The target is a DUF1488 family protein from Lichenibacterium.

Target sequence: MPLKPTRLPAEEERFEVRFIMREGEEEVDCFVDESAIEDLDGGEDDALVERFGRHRALFEAIASWLHDEGEIPRVELHHVVQFRER

Starting nanobody, numbered sequentially along the chain: QVQLQESGGGLVQTGGSLRLSCKASGRISSRSLMAWSRQAPGKQREFVASIRWRDGSTYYSGSVKGRFTVSRDNAKETVYLQMNDLKPEDSAVYYCAALVIDRDGGYVTLNLYWGRGTQVTVSS

A model of the two together, with the target as the first chain:
Amino acid sequence: MPLKPTRLPAEEERFEVRFIMREGEEEVDCFVDESAIEDLDGGEDDALVERFGRHRALFEAIASWLHDEGEIPRVELHHVVQFRER
Amino acid sequence: QVQLQESGGGLVQTGGSLRLSCKASGRISSRSLMAWSRQAPGKQREFVASIRWRDGSTYYSGSVKGRFTVSRDNAKETVYLQMNDLKPEDSAVYYCAALVIDRDGGYVTLNLYWGRGTQVTVSS
Repeated sequence: MPLKPTRLPAEEERFEVRFIMREGEEEVDCFVDESAIEDLDGGEDDALVERFGRHRALFEAIASWLHDEGEIPRVELHHVVQFRER
Repeated sequence: QVQLQESGGGLVQTGGSLRLSCKASGRISSRSLMAWSRQAPGKQREFVASIRWRDGSTYYSGSVKGRFTVSRDNAKETVYLQMNDLKPEDSAVYYCAALVIDRDGGYVTLNLYWGRGTQVTVSS
């Protein structure tokens, strides 16, 4: 089932950003690895959550895709290539 | 602009080995991800392996993990795929890809470039 975006703020955690998506009425924890954010976003002096936010739509689309594949929606850099292949 | 040229494909027997090369021409940034994908006739293209240009960290699909090794030579702007213990199901056209992260004026653009592919055929 596809995940839907939420307006809930993302939170920086150790080596990743956590954000919430919705499957129907259920909230689903999603994650983006720090290294994916570091390679995609050049605002190296900004907080990790801020850097994530500039690419949030892409990370949400990938997280939804991973969830539909039955995987934990933890986005890593290689998922960007796999996502673009589909 | 980046152009990618694969080489090293061919015919090999089951259990054999083959080494693919991918030469990049044009500018590869330190924030590029280089990858290999493959496509067999009548099937969707599938991700095989990737290597992060900056630090050489690798990722492998489950179907090839333990049999294939991706590596890079940054000075030659070349990526390799060493394929060992080949099976008939590994037969496909193998494509090199570059995910190039372009930063201009604070905006980030993701550009995915593909090579023309090289045929690998694993005979029974």

All structures and binding outcomes here are predictions drawn from modelled interfaces, not measurements.

The first variant changes the binder's arginine 52 to leucine and arginine 103 to aspartate. Predicted binding is far weaker, and the starting design remains the baseline. Arg52, in CDR2, forms a salt bridge with target Asp39 and rests against Leu77, while Arg103, in CDR3, hydrogen-bonds to the target backbone at Glu38 and Asp41. The variant cannot be placed reliably, but removing positive charge and adding a carboxylate beside this acidic stretch is a likely cause.

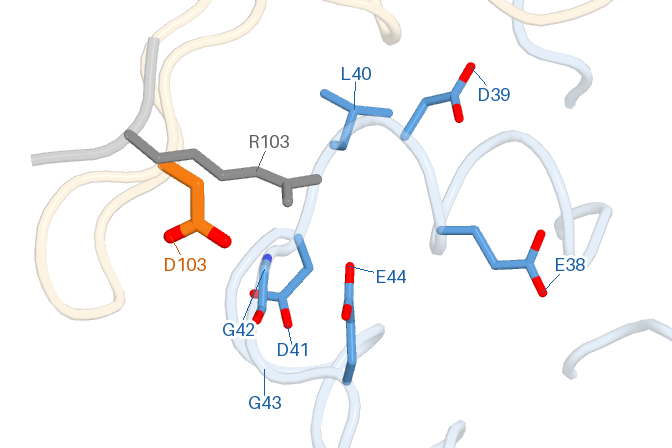
Arginine 103 to aspartate, overlaid on the baseline pose by target Glu38 to Glu44, with the old side chain gray, the new one orange and the target's residues blue. Only one of the repeated predictions is pictured each time, with dashes for its possible hydrogen bonds; the discussion ignores those that don't recur across predictions.

Changing leucine 33 to tryptophan and valine 108 to histidine puts the design far behind in the prediction. In the baseline, Leu33 of CDR1 lies against target Leu77, His78 and Val81, and Val108 of CDR3 meets target Leu40 and His55. No dependable pose emerges. The larger rings may crowd these sites, although the effects of the two cannot be separated.

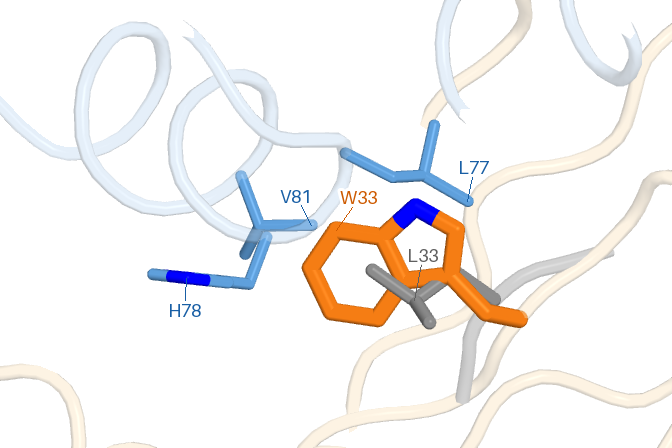
Leucine 33 to tryptophan, overlaid on the baseline pose with target Leu77, His78 and Val81.

A single CDR3 replacement, leucine 99 to tyrosine, is predicted to diminish binding greatly. Leu99 sits against Val80 and Val81 on a target helix, an aliphatic side chain on an aliphatic surface. With tyrosine the binder's placement becomes uncertain, which suggests that this patch cannot accommodate a long, rigid ring with a polar tip.

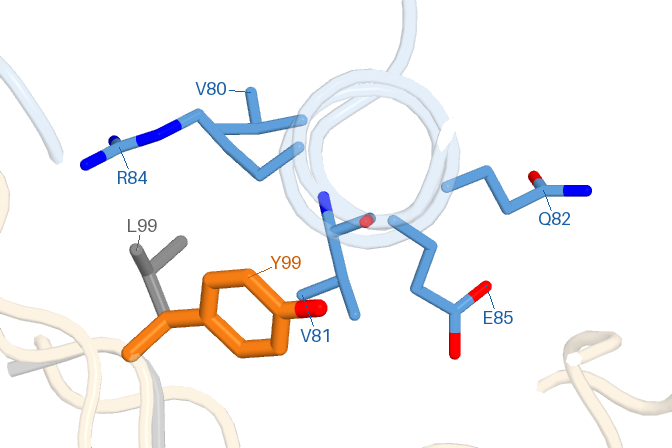
Leucine 99 to tyrosine, overlaid on the baseline pose near target Val80, Val81 and Arg84.

With glycine 106 to threonine, also in CDR3, the modelled interface improves. Glycine has no lasting contact with the target, whereas threonine reaches the target's helical Arg54. This added packing, perhaps helped by a less flexible loop, appears to outweigh losses elsewhere: binder Leu33 leaves target Val81, and the binder's own Arg54 gives up its salt bridge to target Glu38. The variant becomes the baseline.

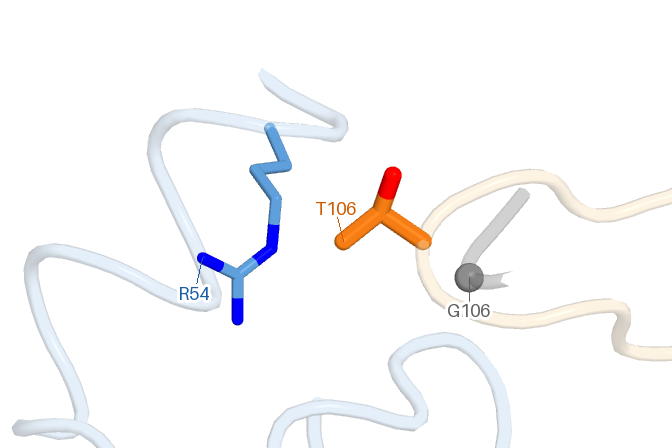
Glycine 106 to threonine, with target Arg54.

The next variant combines serine 50 to tyrosine with arginine 103 to glutamine, and predicted binding is essentially unchanged. In CDR2, Ser50 only grazes target His78, while tyrosine covers Leu77, His78 and Val81. Gln103, however, just brushes target Gly42. It loses the arginine's backbone hydrogen bonds and its salt bridge to target Glu44, though it also avoids the like charge of target Arg51. Gains and losses may cancel, and neither replacement is kept.

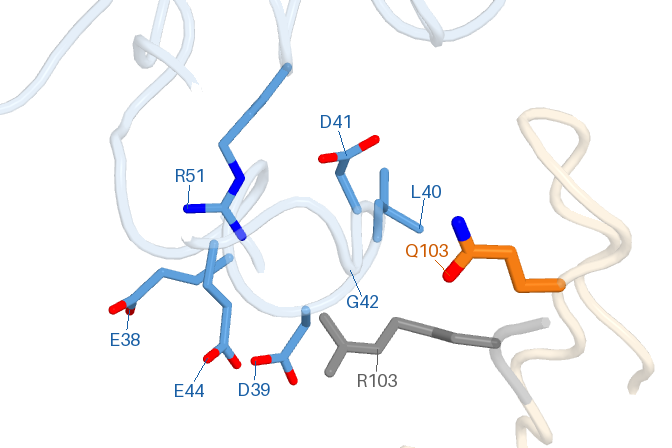
Arginine 103 to glutamine, with target residues including Glu38, Asp41, Gly42, Glu44 and Arg51.

Tyrosine 59 to phenylalanine, together with leucine 112 to phenylalanine, reduces predicted binding. Either ring at CDR2 position 59 contacts target His78, and in CDR3, Phe112 adds target Glu85 to the leucine's contact with Arg84. Other contacts shift: binder Leu33 trades target His78 for Val81, and binder Arg31 stops packing against target Asp39. A side chain can thus touch more of the target without the whole design benefiting.

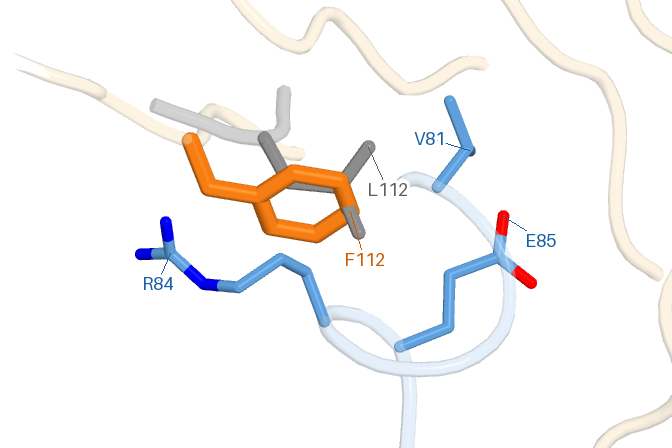
Leucine 112 to phenylalanine, with target Val81, Arg84 and Glu85.

Two CDR3 replacements, valine 108 to threonine and leucine 110 to isoleucine, are predicted to boost binding. Threonine resembles valine in shape but carries a hydroxyl. It keeps the contact with target His55, packs against Leu40 and hydrogen-bonds to that residue's backbone. Ile110 stays on target Leu40 and also reaches Arg84, through both packing and a backbone hydrogen bond. Binder Leu99 gains target Leu77 as well. Either replacement could be responsible, and both enter the baseline.

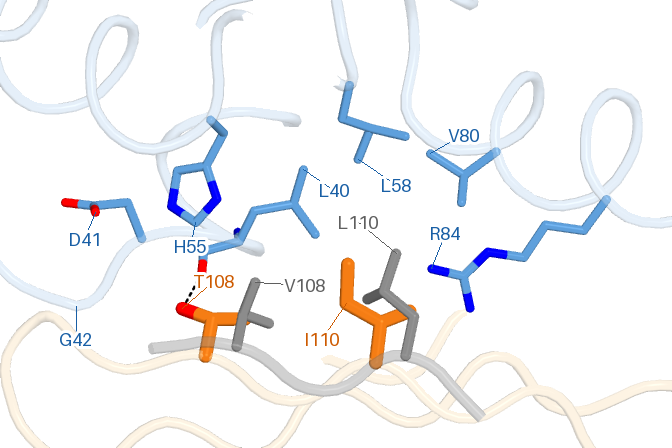
Valine 108 to threonine and leucine 110 to isoleucine, near target Leu40, His55 and Arg84.

When arginine 52 goes to glycine and leucine 99 to methionine, the modelled interface deteriorates sharply. Glycine cannot supply the salt bridge to target Asp39, and flexible methionine may fit target Leu77, Val80 and Val81 less snugly than branched leucine. With no trustworthy pose for the variant, both explanations rest on the old contacts.

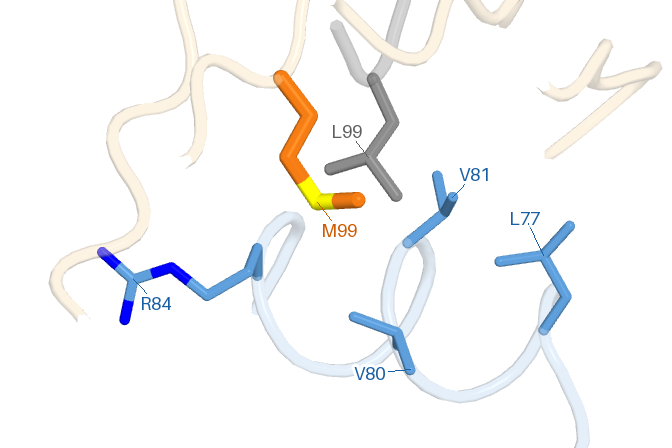
Leucine 99 to methionine, with target Leu77, Val80, Val81 and Arg84.

On its own, arginine 52 to valine leaves predicted binding much weaker. The binder no longer settles into a clear position, and a short nonpolar side chain has no way to pair with target Asp39. Since nothing else changes, this variant isolates the importance of Arg52, probably as a partner for that carboxylate.

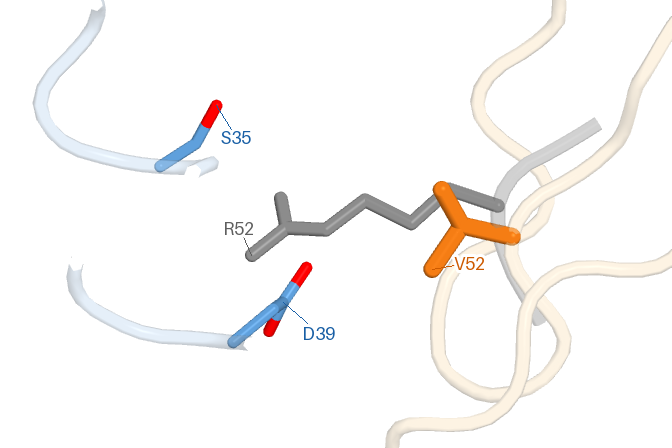
Arginine 52 to valine, with target Ser35 and Asp39.

A variant carrying serine 30 to aspartate in CDR1 and aspartate 104 to valine in CDR3 comes out ahead in the prediction. Neither position touches the target consistently, before or after, so the contacts do not explain the result. Removing a negative charge from a loop that faces acidic target residues is one possible reason. Both replacements are carried forward.

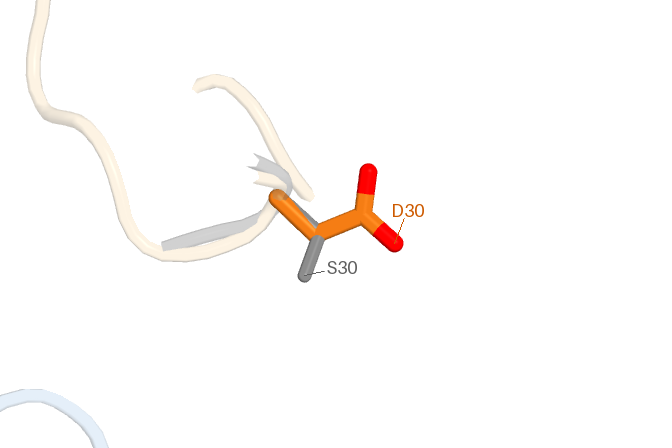
Serine 30 to aspartate, with no target residue near enough to draw.

Pairing leucine 99 to isoleucine with leucine 112 to arginine reduces predicted binding greatly. The variant's contacts cannot be read with confidence. Isoleucine branches closer to the backbone than leucine, which could spoil the fit on target Leu77, Val80 and Val81, while Arg112 would put a positive charge beside target Arg84.

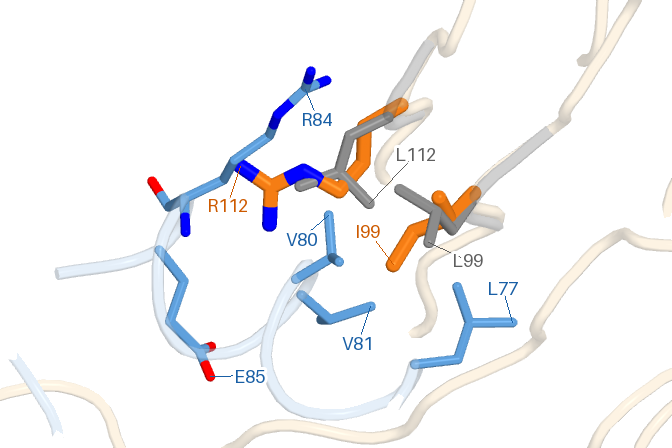
Leucine 99 to isoleucine and leucine 112 to arginine, overlaid on the baseline pose near target Leu77, Val80, Val81 and Arg84.

Threonine 108 to proline with isoleucine 110 to glutamate comes out far behind in the prediction. Proline retains target His55 but loses the packing and hydrogen bond at Leu40. Glu110 gains a salt bridge to target Arg84, yet it too lets go of Leu40. Elsewhere, binder Arg31 loses its salt bridge to target Asp39, and binder Arg52 gains one to target Glu38. The new charge pairs seem a poor exchange for covering a hydrophobic residue.

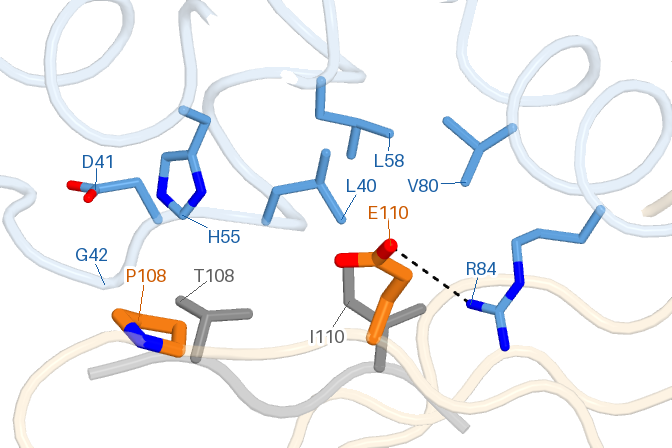
Threonine 108 to proline and isoleucine 110 to glutamate, near target Leu40, His55 and Arg84.

For arginine 52 to asparagine plus glycine 105 to histidine, predicted binding is weaker. Asn52 holds target Asp39 with a hydrogen bond in place of the salt bridge. In CDR3, His105 makes backbone-to-backbone hydrogen bonds with target Gly42 and Gly43, which the glycine only skims. The setback is milder than in the other variants at position 52, perhaps because a polar link survives or because the new backbone bonds partly compensate.

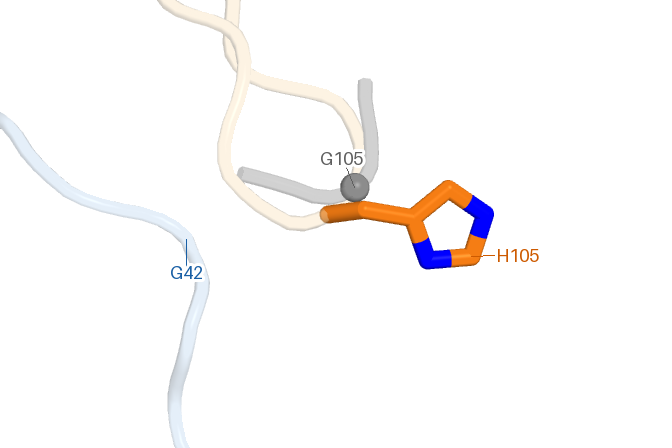
Glycine 105 to histidine, with target Gly42.

Changing arginine 31 to threonine and tyrosine 59 to lysine is predicted to diminish binding. Arg31, in CDR1, forms salt bridges with target Asp39 and Glu44, whereas threonine has no stable contact. Lys59 stays against target His78 and adds a salt bridge to Glu76, and binder Ser32 picks up target Asp39. These gains apparently fall short of what the arginine, the aromatic ring or both provide.

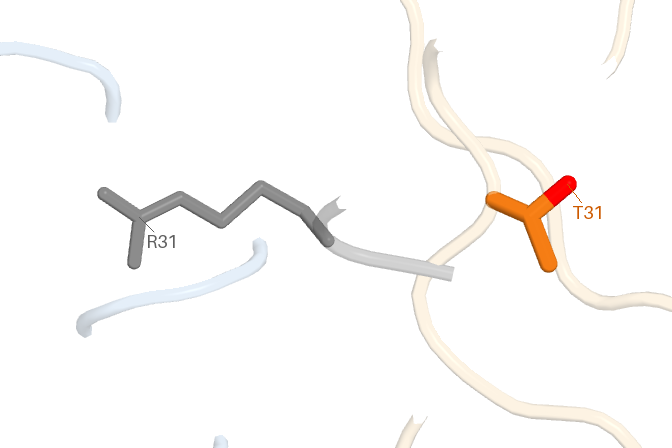
Arginine 31 to threonine, with the old binder overlaid on the new pose and no target residue near enough to draw.

With threonine 108 to serine and asparagine 111 to threonine, the modelled interface deteriorates. Serine preserves the hydrogen bond to the backbone of target Leu40 but no longer packs against Leu40 or His55. CDR3 position 111 makes only glancing contact with target Arg84 in either form. The contacts therefore point to the missing methyl group of Thr108, though the variant does not isolate it.

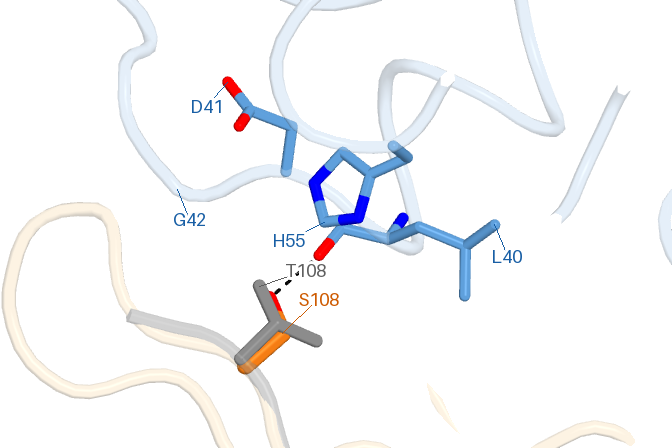
Threonine 108 to serine, with target Leu40, Asp41, Gly42 and His55.

Returning valine 104 to aspartate while changing threonine 108 to proline gives weaker predicted binding. Position 104 still has no lasting contact, and Pro108 loses both target Leu40 and His55. Binder Arg31 also loses its salt bridges to target Asp39 and Glu44. Proline may reshape the loop, and the restored negative charge may add to the cost.

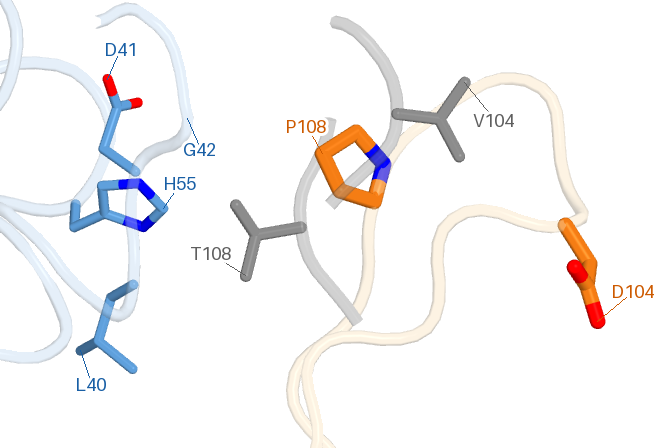
Valine 104 to aspartate and threonine 108 to proline, with target Leu40, Asp41, Gly42 and His55.

Threonine 108 to serine, now joined by leucine 112 to lysine, is predicted to diminish binding severely. No reliable arrangement of the complex is found. The earlier Ser108 variant suffers less, which casts suspicion on the lysine: like arginine at this position, it would replace nonpolar packing against target Arg84 with a like charge.

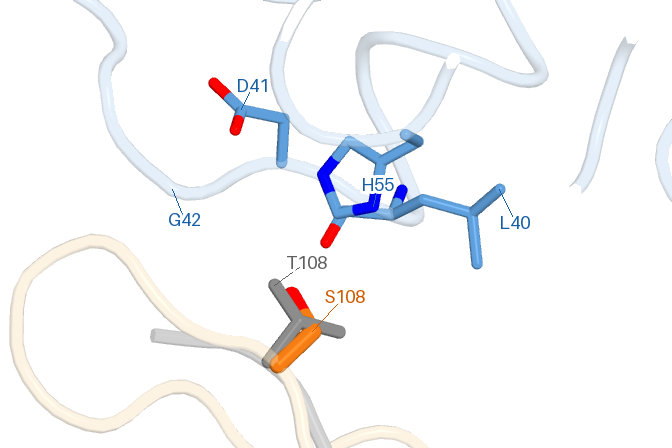
Threonine 108 to serine, overlaid on the baseline pose with target Leu40, Asp41, Gly42 and His55.

Leucine 112 to phenylalanine, this time alone, comes out behind in the prediction. The ring again contacts target Glu85 as well as Arg84, and binder Leu33 again moves from target His78 to Val81. In the binder's framework, Arg45 loses target Glu85 and Phe47 loses target His78. The extra bulk seems to disturb the way the binder sits along this helix.

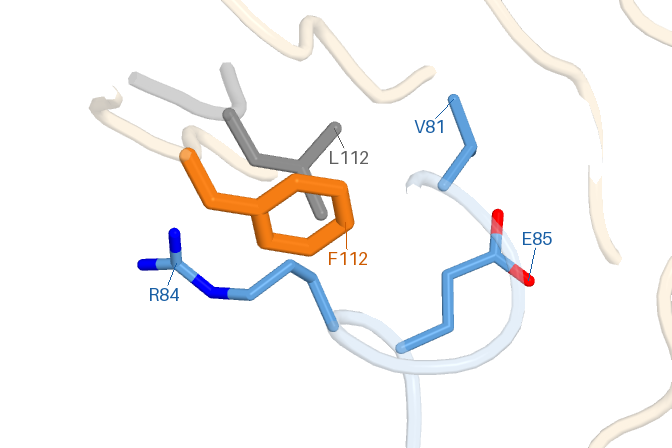
Leucine 112 to phenylalanine, beside target Val81, Arg84 and Glu85.

The best design overall carries serine 30 to aspartate, aspartate 104 to valine, glycine 106 to threonine, valine 108 to threonine and leucine 110 to isoleucine. Its interface is modelled with confidence, and its predicted binding is far stronger than that of the starting nanobody.

Final sequence: QVQLQESGGGLVQTGGSLRLSCKASGRISDRSLMAWSRQAPGKQREFVASIRWRDGSTYYSGSVKGRFTVSRDNAKETVYLQMNDLKPEDSAVYYCAALVIDRVGTYTTINLYWGRGTQVTVSS

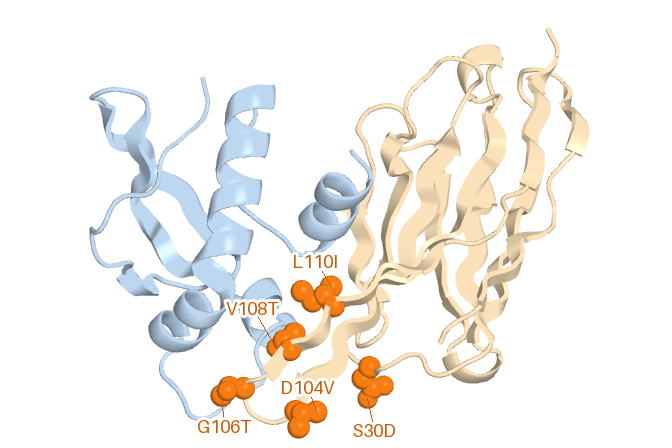
The final complex, with the target pale blue, the binder pale orange and the side chains that differ from the start as orange spheres.

Against this target, the predictions favor positive side chains facing the acidic stretch from Glu38 to Glu44. The evidence is clearest for binder Arg52, which pairs with target Asp39. Binder Arg31 and Arg103 serve the same region, although they are only tested alongside other replacements. Along the target helix from Leu77 to Glu85, the favored binder has leucines at 33, 99 and 112, supported by Tyr59 and by framework Ser37, Arg45, Phe47 and Trp114. In CDR3, compact branched side chains do well: Thr106 against target Arg54, Ile110 between target Leu40 and Arg84, and Thr108 offering target Leu40 both packing and a hydrogen bond.

The predictions disfavor removing the binder's Arg52, placing tyrosine at 99 or placing phenylalanine at 112. Paired replacements also argue against a bulky ring at 33, positive charge at 112, acidic residues at 103 or 110, and proline or serine at 108. In these models, a new contact tends to help when the salt bridges to target Asp39 and the packing around target Leu40 are preserved.